A methionine on a loop beside a row of strands marks the binding site of the target, a thiamine-binding protein domain-containing protein. The binder is an 80-residue, three-helix minibinder. All structures and outcomes here are predictions from models, and none has been tested experimentally.

Target sequence: MATADLTIIGLGRPDASAREYIAAVQRRLAAQDRVKFQMHAMGTSLEGETADVLALVGELHAVPFELGIPRVYTVLKLDERRDKPGQTLDDKVRSVEELLKED

Starting binder: SGEEAREAYEALEEIQREALEAYKEVRESGKDGKKARAEIALDFQSKFHDLLAKYEDNDDIFFELIRRYDAFAGVFLAYQ

Predicted structure:
């Protein structure tokens, strides 16, 4: 499981507002359910399986290019925790049971 | 130049201040909701990205704007 903050910045667009590609990225996010997301004023928060988050970031990075923007600068802050991998109450109980079986 | 850098950093601070005020006004009006927050986010992300693009060929200013945005994002998330 990973949490991330993502900002995708289109460059080389002297006469084009960022609004179009930002909206396109948000529509792409809304079209999938593998990764949870929340848009905020400075970027988008992501939460999901690490592989799914990274694959989605690669896909979203390409969105401004699809709209004809010639350069994309992407900032990704990724936090992955494997010491407590999205543990639920059931997962915690199962983990204790496994330890007891080992002796 | 020093003057150009100062203008850039002041412009970023103004965008950030306006964003915080917009969220505060929506919250205090009792009309805070997912749609209203999304519209604010889209508007201010657009302004931030346009500011960055203005300095896309000035690495010192461009990357300092990125660094300053990162510090502000932490503060902004605390108010959401």
């Amino acid at each position: 499981m990973a949490t991330a903050d993502l900002t995708i910045i289109g460059l080389g667009r002297p006469d084009a507002s960022a609004r179009e590609y930002i909206a396109a990225v948000q529509r792409r996010l809304a079209a999938q359910d593998r990764v949870k997301f929340q848009m905020h004023a400075m970027g988008t928060s992501l939460e999901g399986e690490t592989a799914d988050v990274l694959a989605l970031v690669g896909e979203l990075h390409a969105v401004p290019f699809e709209l004809g923007i010639p350069r994309v600068y992407t900032v990704l802050k990724l936090d992955e925790r494997r010491d407590k991998p999205g543990q639920t109450l059931d997962d915690k109980v199962r983990s204790v049971e496994e330890l007891l079986k080992e002796d | 130049s020093g003057e150009e850098a100062r203008e850039a950093y002041e412009a970023l601070e103004e965008i950030q201040r306006e964003a915080l005020e917009a969220y505060k006004e929506v919250r205090e009006s009792g009309k805070d909701g997912k749609k209203a927050r999304a519209e604010i986010a889209l508007d201010f992300q657009s302004k931030f990205h346009d500011l960055l693009a203005k300095y896309e060929d000035n690495d010192d200013i461009f990357f300092e704007l990125i660094r300053r945005y990162d510090a502000f994002a932490g503060v902004f998330l605390a108010y959401q």

That methionine is the target's M42, and binder residues Q45, F48, Y69 and F72 gather around it. The binder's helix 2 also lies against the target helix bearing R19 and I22, while helix 3 crosses the strands bearing T7, Y73 and V75. Each variant changes the binder and is compared with the reference, the best design so far, beginning with the starting sequence.

With D to L at position 50 and F to K at position 62 in place, the target is predicted to be engaged far worse than by the reference. In the reference, D50 on helix 2 forms a salt bridge with target R13 and a hydrogen bond to the A18 backbone, while F62 on helix 3 rests against target L11 and Y73. The variant cannot be placed reliably, so its contacts are unknown. Removing the acid or adding charge to a nonpolar patch could each be responsible.

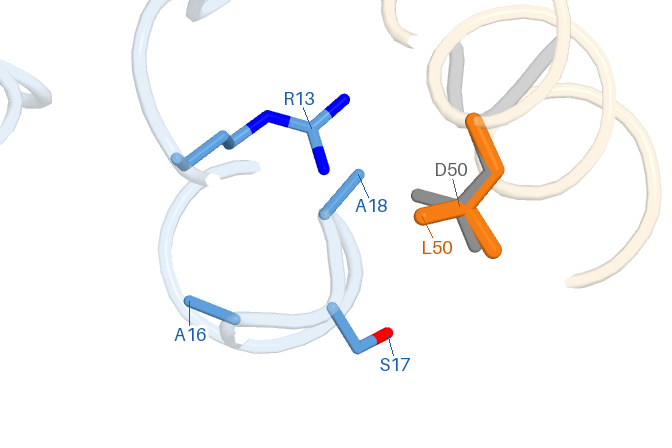
D to L at position 50 is laid onto the reference pose, with the old side chain gray, the new one orange and target R13, A16, S17 and A18 blue. Each close-up shows one of several predicted models, with close polar atoms joined by dashes; the description keeps to bonds found in a majority of the models.

The variant with F to M at position 62 is predicted to bind less strongly. Methionine keeps the contact with target L11 but loses Y73, and a new backbone hydrogen bond between binder E56 and target R71 does not compensate. The aromatic ring seems better shaped to span both L11 and Y73.

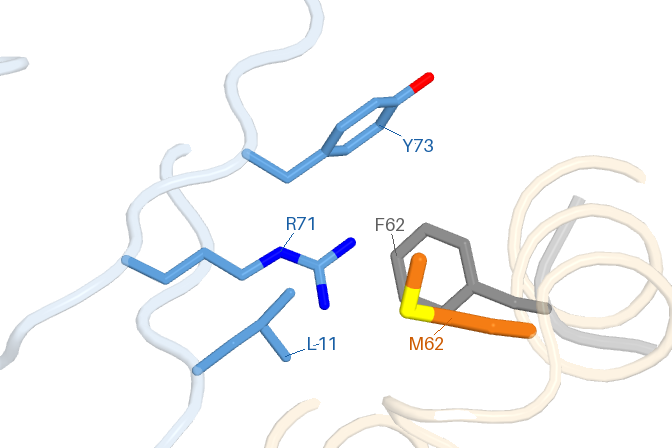
F to M at position 62 is shown with target L11, R71 and Y73.

Given H to G at position 49 and L to I at position 52, the variant is expected to roughly equal the reference in binding. On helix 2, H49 hydrogen-bonds to target Y21 and the I8 backbone amid nonpolar contacts, whereas glycine only grazes A18 and Y21. Isoleucine touches target I9 as leucine does. Binder D50 also loses its salt bridge, and the contacts do not readily explain why these losses cost so little.

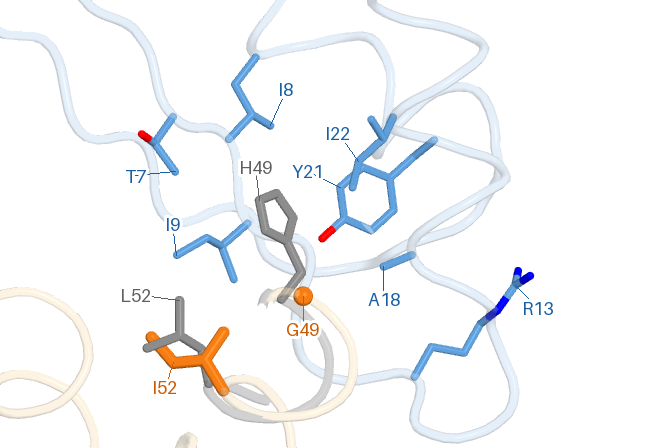
H to G at position 49 and L to I at position 52 appear with target I8, I9, A18 and Y21.

With E to V at position 56 and Y to M at position 69, modelled binding is far weaker than the reference's. In the loop after helix 2, valine still touches target L11 but gives up a hydrogen bond to the G12 backbone. On helix 3, methionine stays against target M42 but lacks tyrosine's hydrogen bonds to T7 and the M42 backbone. The lost polar contacts may matter, though the two changes cannot be separated.

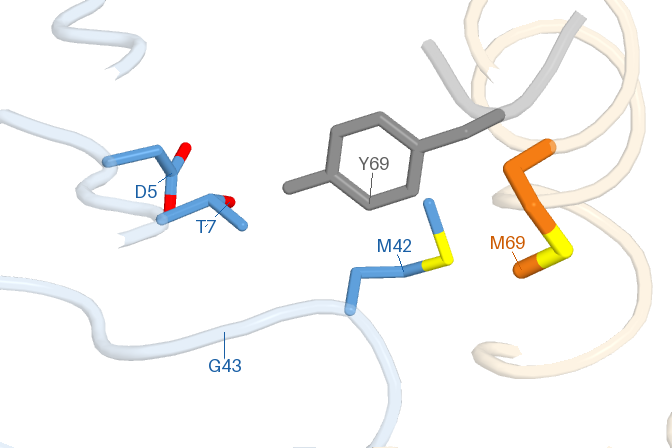
Y to M at position 69 is shown with target D5, T7, M42 and G43.

The variant with Q to M at position 45 and H to L at position 49 is predicted to bind less strongly. Both new helix 2 side chains keep nonpolar contacts but shed hydrogen bonds, including those from Q45 to the backbone of target H40 and G43. Since glycine appears tolerated at position 49, the missing glutamine amide is the likelier cause.

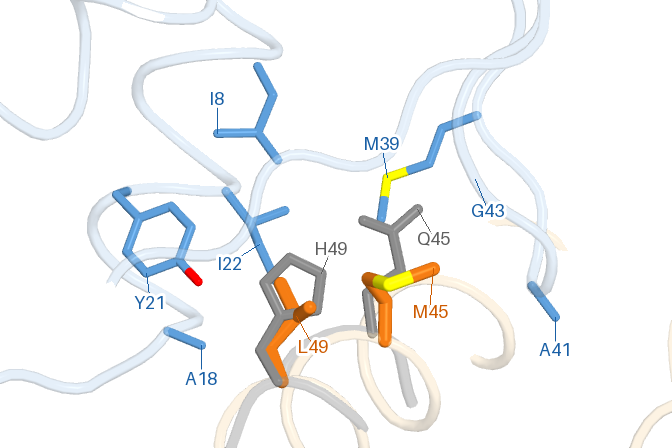
Q to M at position 45 and H to L at position 49 appear with target Y21, I22, M39 and G43.

Given Y to K at position 69, the variant is expected to surpass the reference in binding the target. Lysine preserves a hydrogen bond to target T7 and contact with M42, and adds a salt bridge with D5. Its flexible chain and positive tip plausibly suit a spot where nonpolar surface adjoins an acid. Binder D70 loses its salt bridge with target K77, but the computed balance is favorable, and this variant becomes the reference.

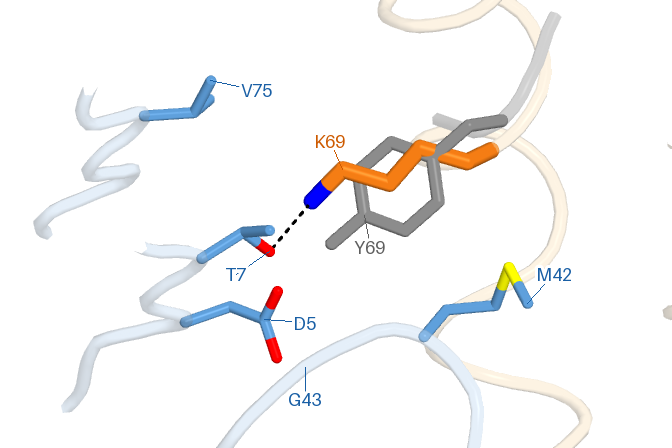
Y to K at position 69 is shown with target D5, T7, M42 and V75.

With A to I at position 41 and K to E at position 69 in place, predicted engagement is worse than the reference's. Isoleucine on helix 2 touches target M39 and H40, just as alanine does. Glutamate retains contact with target M42 but loses the links to D5 and T7. Repulsion from D5 is a reasonable explanation, although the extra bulk at position 41 may contribute.

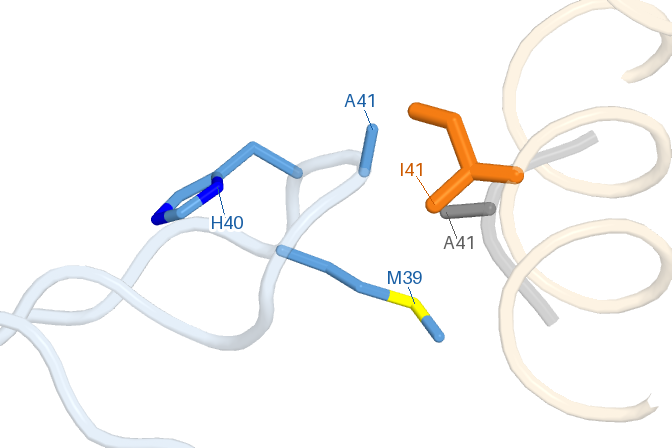
A to I at position 41 is shown with target M39, H40 and A41.

The variant with H to M at position 49 is predicted to bind about as strongly as the reference. Methionine loses the hydrogen bonds to target Y21 and the I8 backbone, but lies against T7, I8, I9, A18 and I22. Histidine's polar ring therefore seems dispensable. A tie leaves the reference unchanged, so H49 stays.

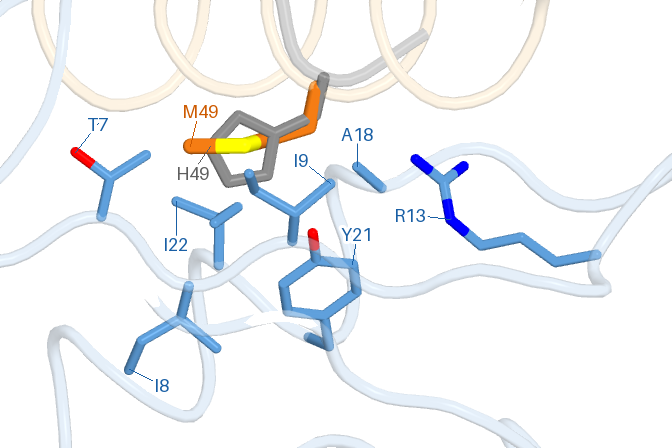
H to M at position 49 appears with target T7, I8, I9, A18, Y21 and I22.

Given A to T at position 53 and D to E at position 70, the variant is expected to fall short of the reference in binding. Threonine on helix 2 gains a hydrogen bond to the target's G10 backbone, and glutamate on helix 3 gains a salt bridge with target K77. Elsewhere, binder Q16 and L42 lose contact with target M42 and A23, respectively, and binder Y23 loses a hydrogen bond. Local gains may come at the price of a poorer overall fit.

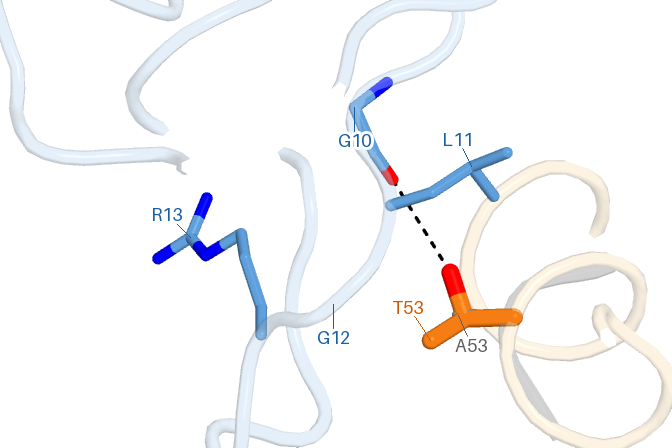
A to T at position 53 is shown with target G10, L11, G12 and R13.

With L to D at position 42 in place, the target is predicted to be engaged far worse. Leucine on helix 2 nestles among target R19, I22, A23 and M39, where helix meets strand. Aspartate replaces that packing with a salt bridge to R19. This largely nonpolar patch apparently needs hydrophobic cover, and an ion pair is unlikely to repay the cost of drawing a carboxylate out of water.

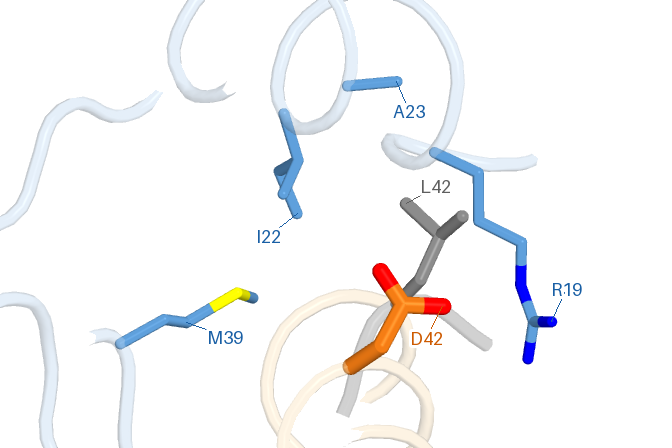
L to D at position 42 is shown with target R19, I22, A23 and M39.

The variant with A to S at position 38 and A to Y at position 41 is predicted to bind far less strongly. Both sit on helix 2. A38 only brushes target M39, and serine makes no lasting contact. Tyrosine reaches beyond target M39 and H40 to A41 and G43, but neighboring binder L42 loses target A23 and M39. The large ring may crowd the interface, though its effect is not isolated.

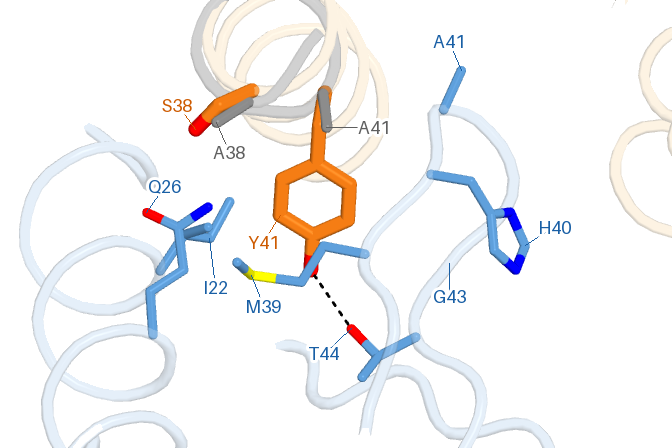
A to S at position 38 and A to Y at position 41 appear with target M39, H40, A41 and G43.

Given A to S at position 53, the variant is expected to bind about as well as the reference. Both side chains only skim target L11 and R13, so the added hydroxyl seems to have little to gain or disturb.

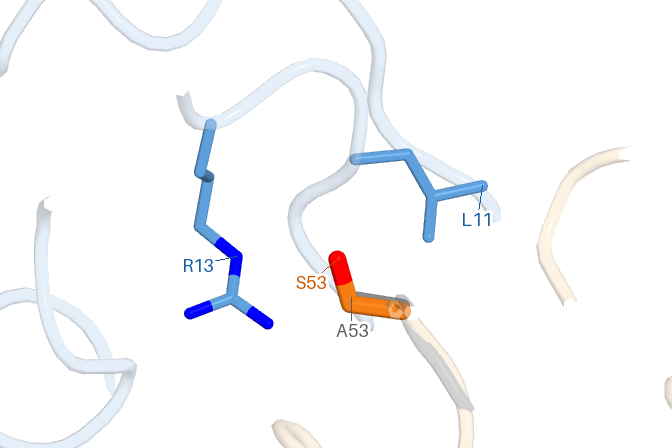
A to S at position 53 is shown with target L11 and R13.

With E to H at position 56, computed binding is weaker than the reference's. Histidine stays against target L11 but loses the hydrogen bond to the G12 backbone. Binder H49 and D50 also lose their polar links to target R13, suggesting that the ring alters how the nearby end of helix 2 sits.

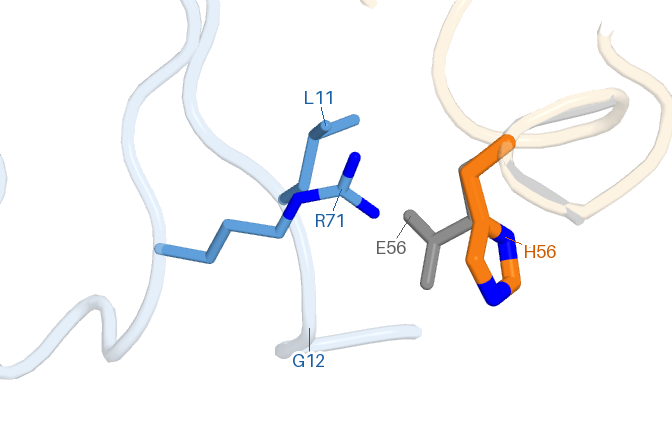
E to H at position 56 is shown with target L11, G12 and R71.

The variant with F to A at position 44 and L to A at position 77 is predicted to bind more strongly. Position 44 on helix 2 still touches target A41, and position 77 on helix 3 still touches target H40. The unchanged partners do not explain the gain, although less bulk might ease the approach to the target's loop. Both changes enter the reference.

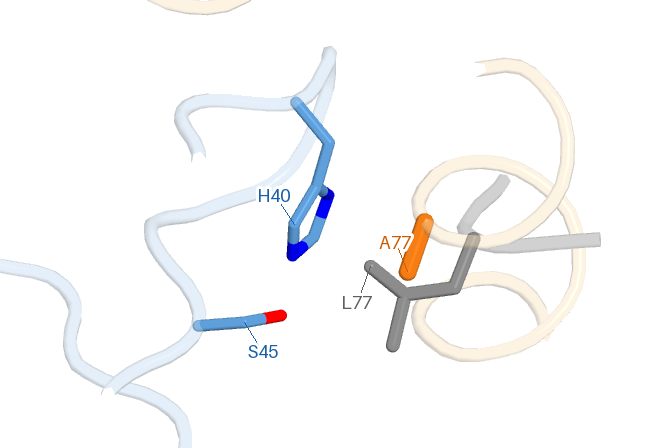
L to A at position 77 is shown with target H40 and S45.

Given F to V at position 48 and F to K at position 72, the variant is expected to bind better than the reference. Valine on helix 2 keeps contact with target M42, while position 72 on helix 3 has no persistent target contact in either the reference or the variant. Binder I66 now reaches target I9, and binder K69 trades packing against M42 for a hydrogen bond to its backbone. Removing the rings may let the loop settle differently, but neither change can be credited alone. Both are carried forward.

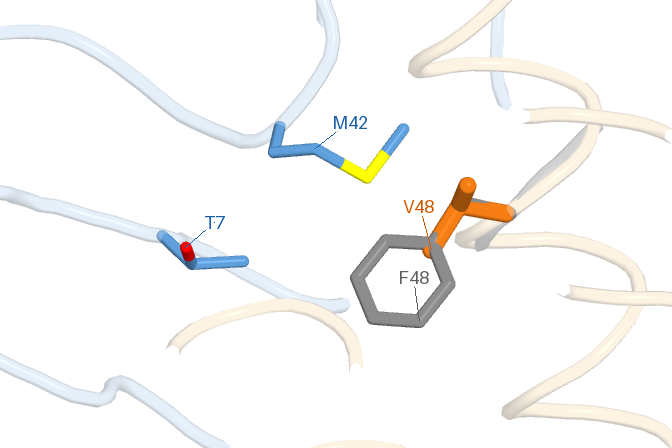
F to V at position 48 is shown with target T7 and M42.

With A to S at position 44 and E to A at position 56 in place, the target is predicted to be engaged about as well as by the reference. Serine keeps contact with target A41, and alanine touches L11 without bonding to G12. Loss of that bond alone thus seems insufficient to explain the histidine result at position 56, where side-chain bulk may matter more. Neither change is kept.

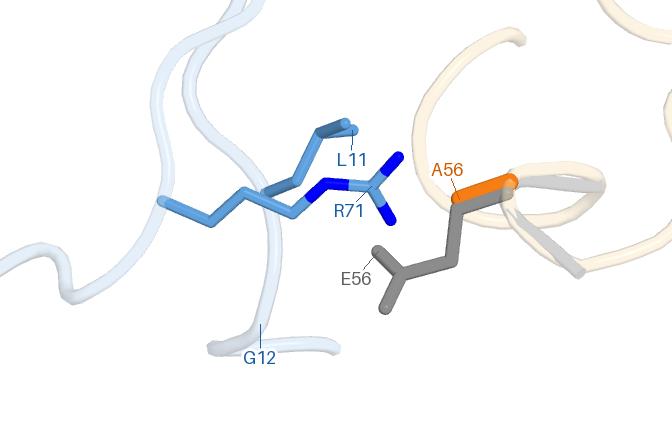
E to A at position 56 is shown with target L11, G12 and R71.

The best design overall combines F to A at position 44, F to V at position 48, Y to K at position 69, F to K at position 72 and L to A at position 77. It is predicted to bind far better than the start, and its interface is modelled with confidence.

Final binder: SGEEAREAYEALEEIQREALEAYKEVRESGKDGKKARAEIALDAQSKVHDLLAKYEDNDDIFFELIRRKDAKAGVFAAYQ

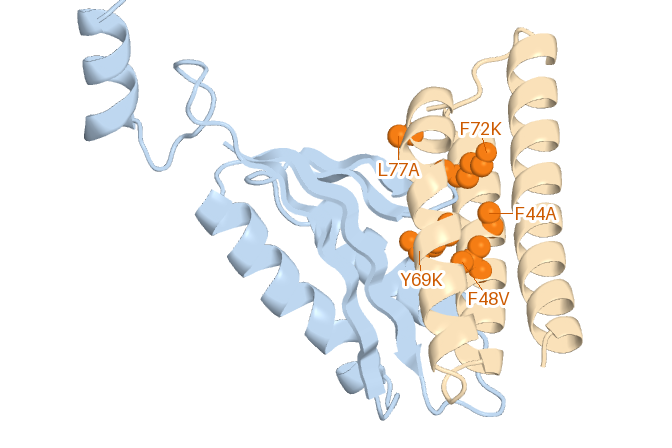
The final complex shows the target in pale blue and the binder in pale orange, with side chains that differ from the start as orange spheres.

The predictions favor hydrophobic anchors on both long contact surfaces of the binder: leucine at position 42 against target I22 and M39, and phenylalanine at position 62 across target L11 and Y73. They also favor lysine at position 69, near target D5, although in the final complex it hydrogen-bonds to T7 and the M42 backbone without the D5 salt bridge. Glutamine at position 45, bonding to the target's backbone, appears worth keeping, while the evidence for aspartate at position 50 is less clear.

Around the target's M42 loop, the predictions favor small side chains at binder positions 41, 44, 48 and 77, along with lysine at position 72, though all this evidence comes from paired changes. Position 49 is permissive, and positions 53 and 56 accept serine and alanine, respectively. The choices to avoid, by these predictions, are an acid at position 42 or 69, loss of the ring at position 62, histidine at position 56 and probably a bulky side chain at position 41.